# An antibody Fv against a T9SS type A sorting domain

The starting design is an antibody Fv whose heavy chain (HC) and light chain (LC) sit against the strands and adjoining loops of a bacterial T9SS type A sorting domain-containing protein. All structures and outcomes here are computed predictions, plausible but untested by experiment.

Target sequence: NDKESRLSVYPSFVDHEVNIKGIPQTDSPTKIYIFNSSGEVLYIKEVYDNKQITVDCSGFNAGVYFVKVVSGNISMSERFIKK

Starting design: VH: EVQLVESGGGLVQPGGSLRLSCAASGFPFDAAGMNWVRQAPGKGLEWVGEIKSWLVDYTTHYAESVKGRFTISRDDSKNSLYLQMNSLKTEDTAVYYCARIGRPPIGERGKFDHSSPWGQGTTVTVSS VL: DIVMTQTPLSLSVTPGQPASISCKSSQSLLRDFQIIGLNWVLQKPGQSPQRLIYEVSNRDSGVPDRFSGSGSGTDFTLKISRVEAEDVGVYYCMQTRSNVTFGQGTKLEIK

Predicted structure:
């Protein structure tokens, strides 16, 4: 068991779908945000028991995107590039 | 149902202050950048300023005409947006709208199909 | 500040005829990977503004297909293929590339 918590977002260069793995499990619901460099939010989802989700990015413009995952007091971030 | 409702407008003398409020409902307010836009009588739309979401540290930007006199703030726990207006001038007379100007998030069908909501406006009159 | 200049400022159109509104920006509206922050907003008489088109050419939900947007760089156009009575109001172009600025507005009337 890795003692360092990490959010894994793959692939780094996204055509159609991005996978988000390493979603923390706490007593609180987990919120997942995807936003662009200007702070515009493109995706919000609340999950309860998922350790992983897949997000359809077909409608995202090309560019750099950030993934933020918040669960209770835990916050994790990663990024990907949409082609 | 998405709603933005402004309040707090009224008559004030030059040099006075007013605080406008905007109550939001029906969308994830905490994830949205919010804007104030005004319209002087018989004139076009003029952007007043914005406040970004917590995701980008609540960064604010203002039109030059109001910089230093107006302050935008928000309370995400109350789904509320505020505009503190100080040192008011007669040229600040306008209807003030709160608005979400950015595009809605995609990927969550039905939740974010409110493309660019604007409130009904609240009137501020600055006159002696 | 990016200055948005609309032409014409007033337009009187016979029902069923086309209309075209031009918007020019003082700077390129390209941001990031080809994102162009040009929008069109309509304010009908007595109503709050409402967005019609975002990112140059994308119609908002419920906007009839007789409305179309085009352009790139600094030159943008809103077209209405067949003007109807419900289309009256003031049309604004609005850029979101750097802060937000509006054009002066184009008043559309039926003649």
């Amino acid at each position: 068991n890795d003692k360092e918590s990490r959010l894994s977002v793959y692939p780094s260069f996204v055509d159609h779908e991005v996978n988000i793995k390493g979603i923390p499990q706490t007593d609180s619901p987990t919120k997942i945000y995807i936003f662009n460099s200007s702070g515009e939010v493109l995706y919000i989802k609340e999950v309860y028991d998922n350790k992983q989700i897949t997000v359809d990015c077909s409608g995202f413009n090309a560019g750099v995107y950030f993934v933020k995952v918040v669960s209770g007091n835990i916050s994790m971030s990663e990024r990907f590039i949409k082609k | 149902e998405v709603q933005l409702v402004e309040s707090g407008g009224g008559l004030v003398q030059p040099g006075g202050s007013l605080r406008l409020s905007c109550a939001a409902s029906g969308f994830p307010f905490d994830a949205a950048g919010m804007n104030w836009v005004r319209q002087a009588p018989g004139k076009g739309l003029e952007w007043v300023g914005e406040i970004k979401s917590w995701l980008v540290d609540y960064t604010t930007h203002y039109a030059e005409s109001v910089k230093g006199r107006f302050t935008i703030s928000r309370d995400d726990s109350k789904n509320s947006l505020y505009l503190q207006m100080n040192s008011l001038k007669t040229e600040d007379t306008a209807v003030y709208y709160c608005a979400r100007i950015g595009r809605p998030p995609i990927g969550e069908r039905g939740k974010f199909d409110h493309s660019s909501p604007w409130g009904q406006g609240t009137t501020v009159t600055v006159s002696s | 500040d990016i200055v948005m200049t609309q032409t014409p400022l007033s337009l009187s159109v016979t029902p069923g005829q086309p209309a075209s509104i031009s918007c020019k920006s003082s700077q390129s509206l390209l941001r990031d990977f080809q994102i162009i922050g040009l929008n069109w907003v309509l304010q009908k008489p007595g109503q709050s503004p409402q967005r019609l088109i975002y990112e140059v050419s994308n119609r908002d939900s419920g906007v009839p297909d007789r409305f179309s947007g085009s352009g790139s760089g600094t030159d943008f156009t809103l077209k209405i293929s067949r003007v109807e009575a419900e289309d009256v109001g003031v049309y604004y172009c609005m850029q979101t590339r750097s802060n937000v600025t509006f054009g002066q507005g184009t008043k559309l009337e039926i003649k």

Numbering runs sequentially along each chain, not by an antibody scheme. In CDR-H2, HC W54, L55 and V56 lie over target Y33, F35, G39, K68 and V70. CDR-H1 meets target Y33, V41 and I44, CDR-H3 follows the stretch from target E40 to K45, and the LC reaches target N61 to G63. Each trial is compared with the template, the best design so far.

## The heavy chain on the target's strands

I'm deciding whether to order the HC L55R variant. Is it predicted to bind better or worse than the starting template?

Far worse; predicted binding drops sharply. HC L55 in CDR-H2 rests against target Y33, F35 and K68, whereas the arginine variant cannot be placed reliably on the target. A positive charge probably suits neither the aromatic patch nor the neighboring lysine. The template stays.

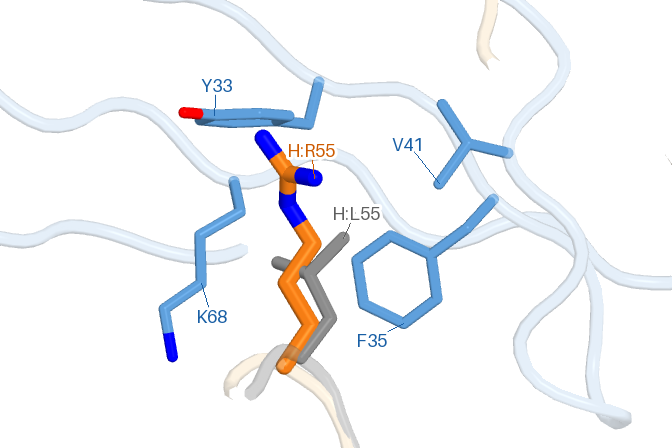
HC L55R is laid onto the earlier pose near target Y33, F35, V41 and K68, with the old side chain gray, the new one orange and the target blue. Dashes in these pictures mark polar contacts in a single prediction; some don't hold up in repeat predictions, and the text doesn't count them.

Could HC A31L with HC R103T give the binder a tighter hold on the target?

Yes, a tighter hold is predicted. In CDR-H1, HC L31 keeps alanine's contacts with target Y33 and V41 and also reaches I44. In CDR-H3, HC T103 retains the backbone hydrogen bond to target E40 without arginine's packing there.

The pose shifts: HC L55 gains a backbone hydrogen bond to target K68, and HC V56 meets target F35. Meanwhile HC P28 leaves target I44, HC P105 leaves target V41, and HC I106 loses its backbone hydrogen bond with target L42. Leucine may cover the hydrophobic surface better, but neither edit can be credited alone. Both enter the template.

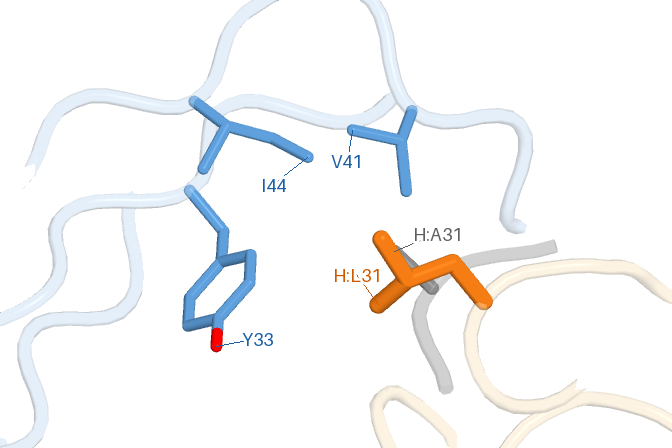
HC A31L is shown with target Y33, V41 and I44.

## CDR-L1 and CDR-H3

Is the LC F33D variant expected to bind less well than the template?

No, it is expected to bind better. In the template, LC F33 of CDR-L1 has no consistent partner. Aspartate hydrogen-bonds to target N36 and makes a backbone hydrogen bond to target N61. LC R31 also gains a salt bridge with target E40 and HC W54 settles against target K68, while LC E55 loses its hydrogen bond to target N61. The new polar contacts seem to outweigh placing aspartate near the like charge of target E40. The edit is carried forward.

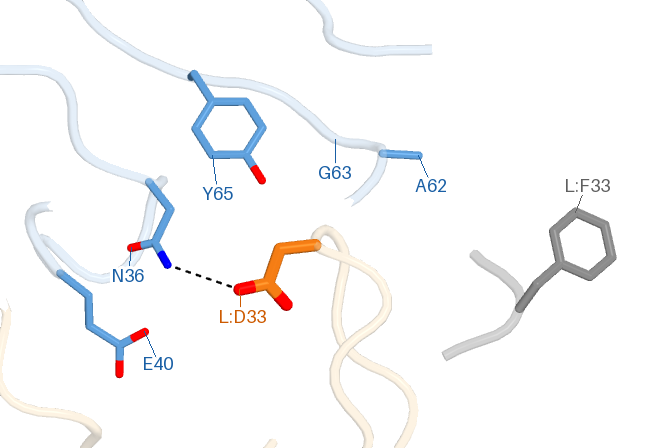
LC F33D is shown with target N36, E40, A62, G63 and Y65, the old binder laid onto the new pose.

Is HC F112L predicted to be deleterious to binding?

No, it is neutral in the model. HC F112 in CDR-H3 leans on target V41 and L42, while leucine makes no lasting contact. That suggests the ring's packing contributes little. The template keeps phenylalanine.

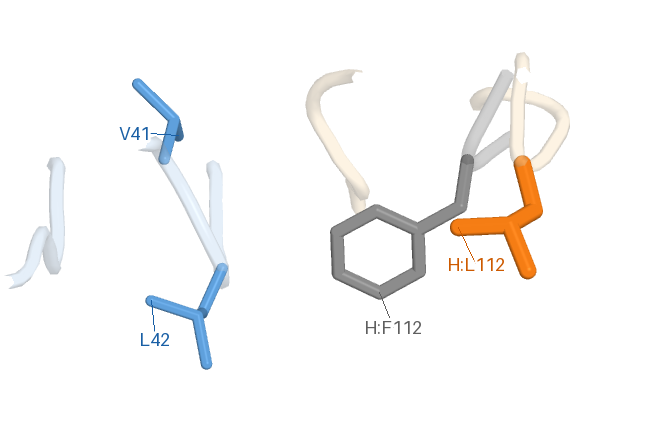
HC F112L is shown with target V41 and L42.

## CDR-H2 and the surface around target F35

Would the HC S53N variant bind better or worse than the template?

Better; computed binding improves. HC S53 only grazes target G39, but asparagine hydrogen-bonds to that residue's backbone, plausibly because its longer side chain spans the gap. HC V56 also gains contact with target S38. The improvement comes despite losing the packing of HC L31 on target Y33 and the hydrogen bonds from HC K52 to target S38 and HC L55 to target K68. The edit joins the template.

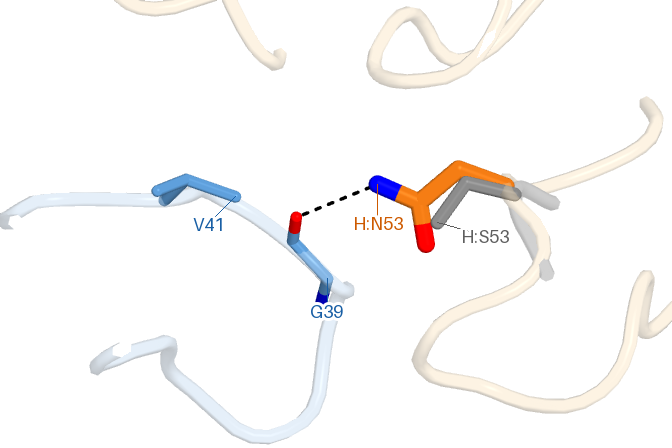
HC S53N is shown with target G39 and V41.

Could HC V56S tighten the binder's hold?

No, the modelled hold is much looser. HC V56 nestles against target F35, S38 and G39, whereas serine merely brushes G39. A small polar side chain apparently cannot replace valine's methyl groups beside the aromatic ring. Valine stays.

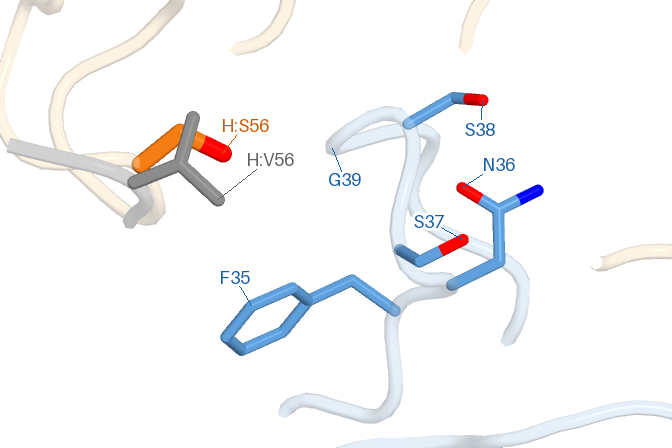
HC V56S is shown with target F35, N36, S37, S38 and G39.

Does the HC L55F variant bind less well than the template in the model?

Yes, it is predicted to bind far less well. Phenylalanine keeps leucine's contacts with target Y33, F35 and K68 and adds V41. However, HC V56 comes away from target F35, and LC D33 loses its hydrogen bond to target N36. The larger ring may make room for itself at the expense of other contacts. The template is unchanged.

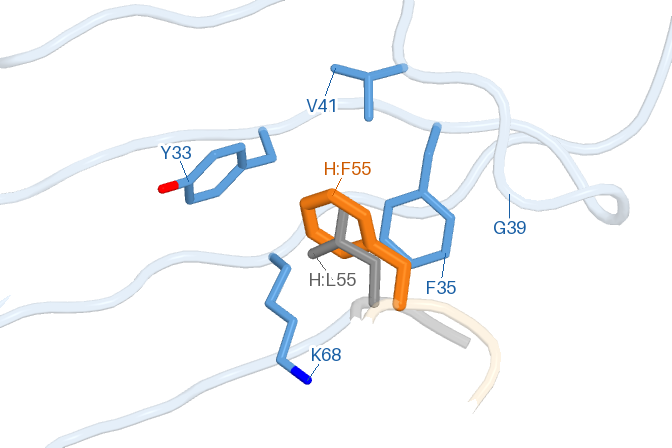
HC L55F is shown with target Y33, F35, G39, V41 and K68.

Is HC W54D deleterious to predicted binding?

Yes, it is computed to be strongly deleterious. HC W54 spreads across target Y33, K68 and V70, while aspartate finds no stable contact, even with the oppositely charged lysine. This patch seems to need broad nonpolar coverage, so the loss of the indole is a likely cause. Tryptophan is retained.

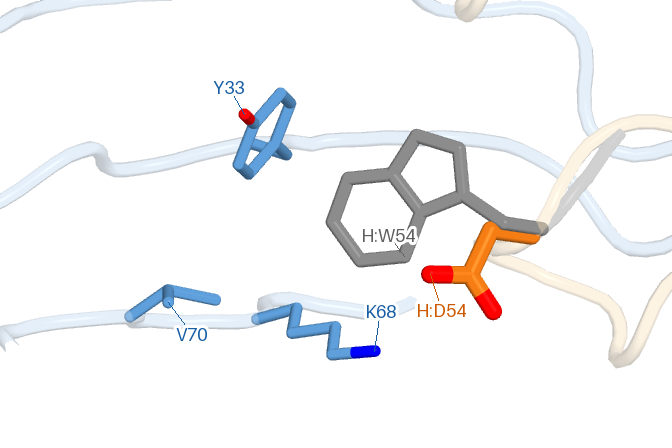
HC W54D is shown with target Y33, K68 and V70.

## The heavy-chain loops around target V41

Suppose I order HC L31S together with HC L55W. Should I expect better or worse binding than the template's?

Much worse; expected binding falls steeply. In the template, HC L31 lightly touches target Y33, G39, V41 and I44, and HC L55 sits on target Y33, F35 and K68. The variant has no dependable pose, so its contacts cannot be read. Tryptophan may be too bulky, but its effect cannot be separated from serine's. Neither edit is kept.

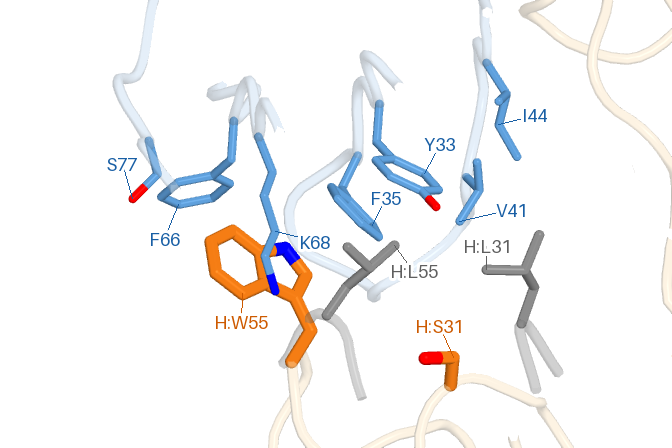
HC L55W and HC L31S are shown with target Y33, F35, V41, I44, F66, K68 and S77.

Could HC L31G give the binder a firmer grip?

No, the predicted grip is far looser. Of leucine's light contacts, glycine keeps only those with target V41 and I44, and the pose shifts. HC P28 meets target I44, and HC D30 forms a salt bridge with target K31 and a hydrogen bond to target Y33. In exchange, HC V56 leaves target F35 and S38, and LC D33 loses its bond to target N36. Leucine may help set the binder's angle, or glycine may make the loop too flexible. The template keeps leucine.

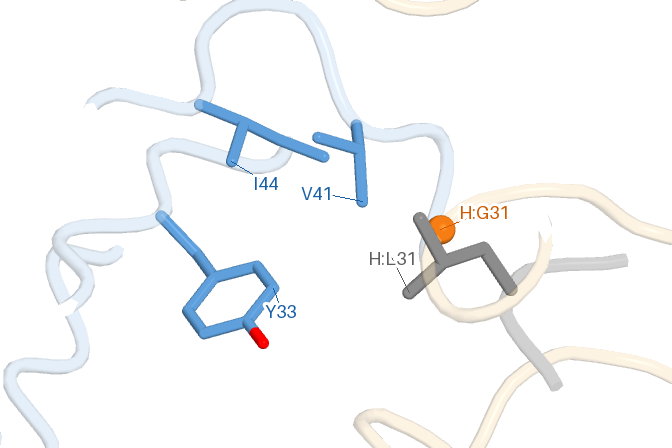
HC L31G is shown with target Y33, V41 and I44.

Is the HC P104A variant predicted to bind less well than the template?

No, about as well in the model. Neither proline nor alanine at this CDR-H3 position holds a steady contact with the target, which probably explains the tolerance. HC L31 regains its packing against target Y33 without a clear benefit, and the template stays.

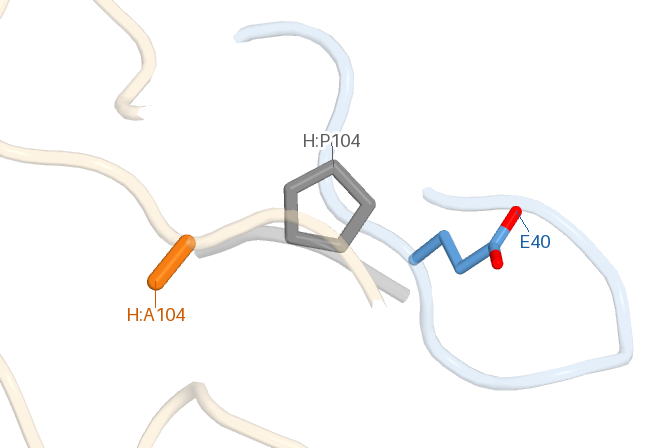
HC P104A is shown with target E40.

Is HC V56N expected to harm binding?

Yes, the predicted harm is large. Asparagine still touches target F35 and hydrogen-bonds to the backbone of target G39, but lacks valine's packing against target S38 and G39. Together with the serine result, this suggests that a compact nonpolar shape matters more here than a hydrogen bond. The edit is dropped.

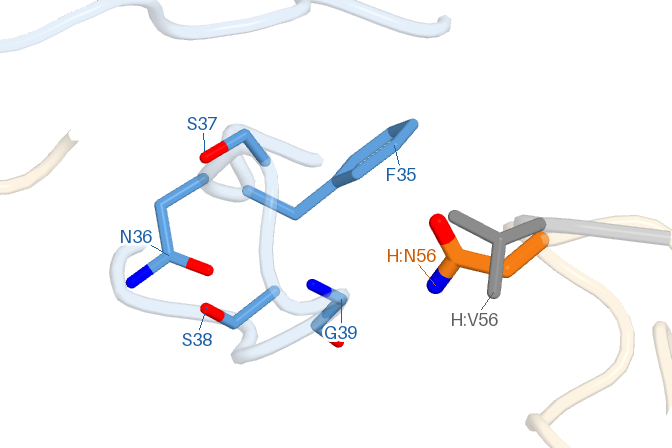
HC V56N is shown with target F35, N36, S37, S38 and G39.

I'm considering the HC L55A variant. Is its modelled binding better or worse than the template's?

Far worse; modelled binding drops heavily. Alanine removes most of the side chain that meets target Y33, F35 and K68, and no trustworthy pose emerges. A methyl group is probably too small to cover this patch. Leucine remains.

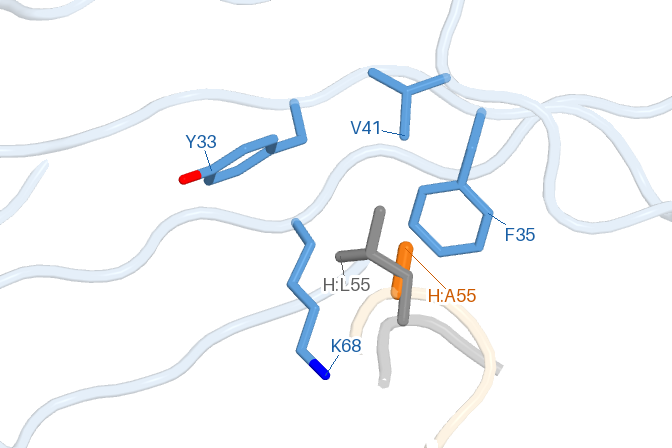
HC L55A is shown with target Y33, F35, V41 and K68.

## Nonpolar side chains across both chains

Could HC F112I with LC I35V tighten the hold on the target?

No, the computed hold stays similar. HC I112 rests on target L42 as phenylalanine does, and LC V35 in CDR-L1 skims target N61 as isoleucine does. HC T103 gains a hydrogen bond to the backbone of target S38 and contact with target G39. LC R31 loses its salt bridge with target E40, and LC D33 its hydrogen bond to target N36. These changes may roughly cancel. Neither edit is carried forward.

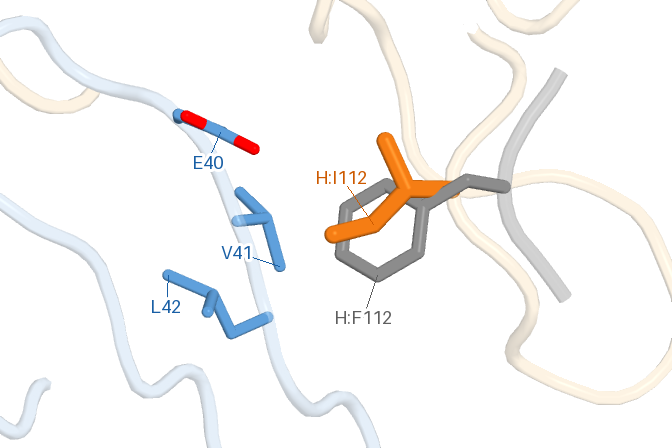
HC F112I is shown with target E40, V41 and L42.

Would the HC L55I variant bind less well than the template?

Yes, far less well, by the prediction. Isoleucine keeps target Y33 and F35 but misses K68, and HC V56 loses target F35 and S38. New contacts of HC P105 with target V41 and HC E108 with target K45 do not compensate. Isoleucine matches leucine in size but branches nearer the backbone, so shape appears to matter as well as hydrophobicity. The template stands.

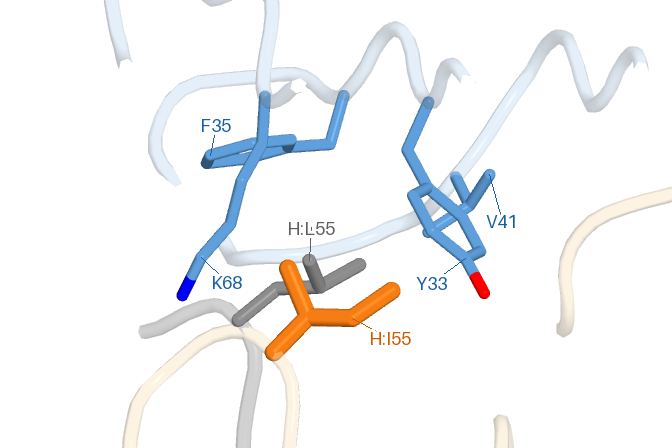
HC L55I is shown with target Y33, F35, V41 and K68.

## The whole interface

The best design carries HC A31L, HC S53N, HC R103T and LC F33D. It is predicted to bind far better than the start, with a confidently modelled interface.

Final design: VH: EVQLVESGGGLVQPGGSLRLSCAASGFPFDLAGMNWVRQAPGKGLEWVGEIKNWLVDYTTHYAESVKGRFTISRDDSKNSLYLQMNSLKTEDTAVYYCARIGTPPIGERGKFDHSSPWGQGTTVTVSS VL: DIVMTQTPLSLSVTPGQPASISCKSSQSLLRDDQIIGLNWVLQKPGQSPQRLIYEVSNRDSGVPDRFSGSGSGTDFTLKISRVEAEDVGVYYCMQTRSNVTFGQGTKLEIK

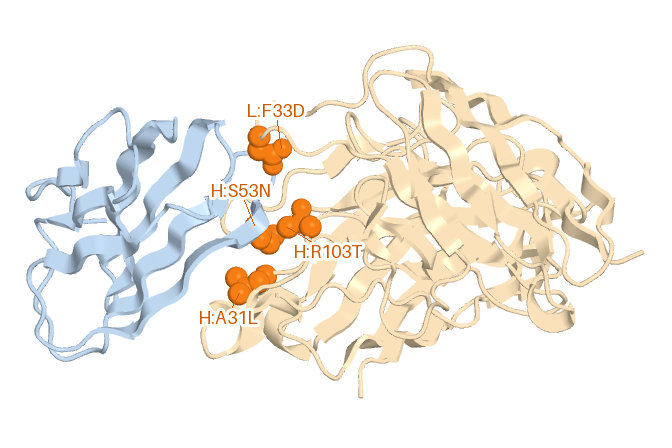
The final complex is shown with the target pale blue, the binder pale orange and the side chains that differ from the start as orange spheres.

The predictions favor a closely fitted, largely nonpolar CDR-H2. That means tryptophan at HC 54 over target Y33, K68 and V70, leucine at HC 55 against target Y33, F35 and K68, and valine at HC 56 beside target F35, S38 and G39. Around this core they favor polar partners: asparagine at HC 53 for the backbone of target G39, aspartate at LC 33 for target N36 and N61, and LC R31 paired with target E40.

Leucine at HC 31 and threonine at HC 103 are favored as a pair. HC I106 covers target V41, L42 and Y43, though no trial varies it, while HC 104, HC 112 and LC 35 tolerate the nonpolar replacements tried. The predictions argue against glycine at HC 31, aspartate at HC 54, small polar residues at HC 56, and charged, smaller, aromatic or differently branched side chains at HC 55.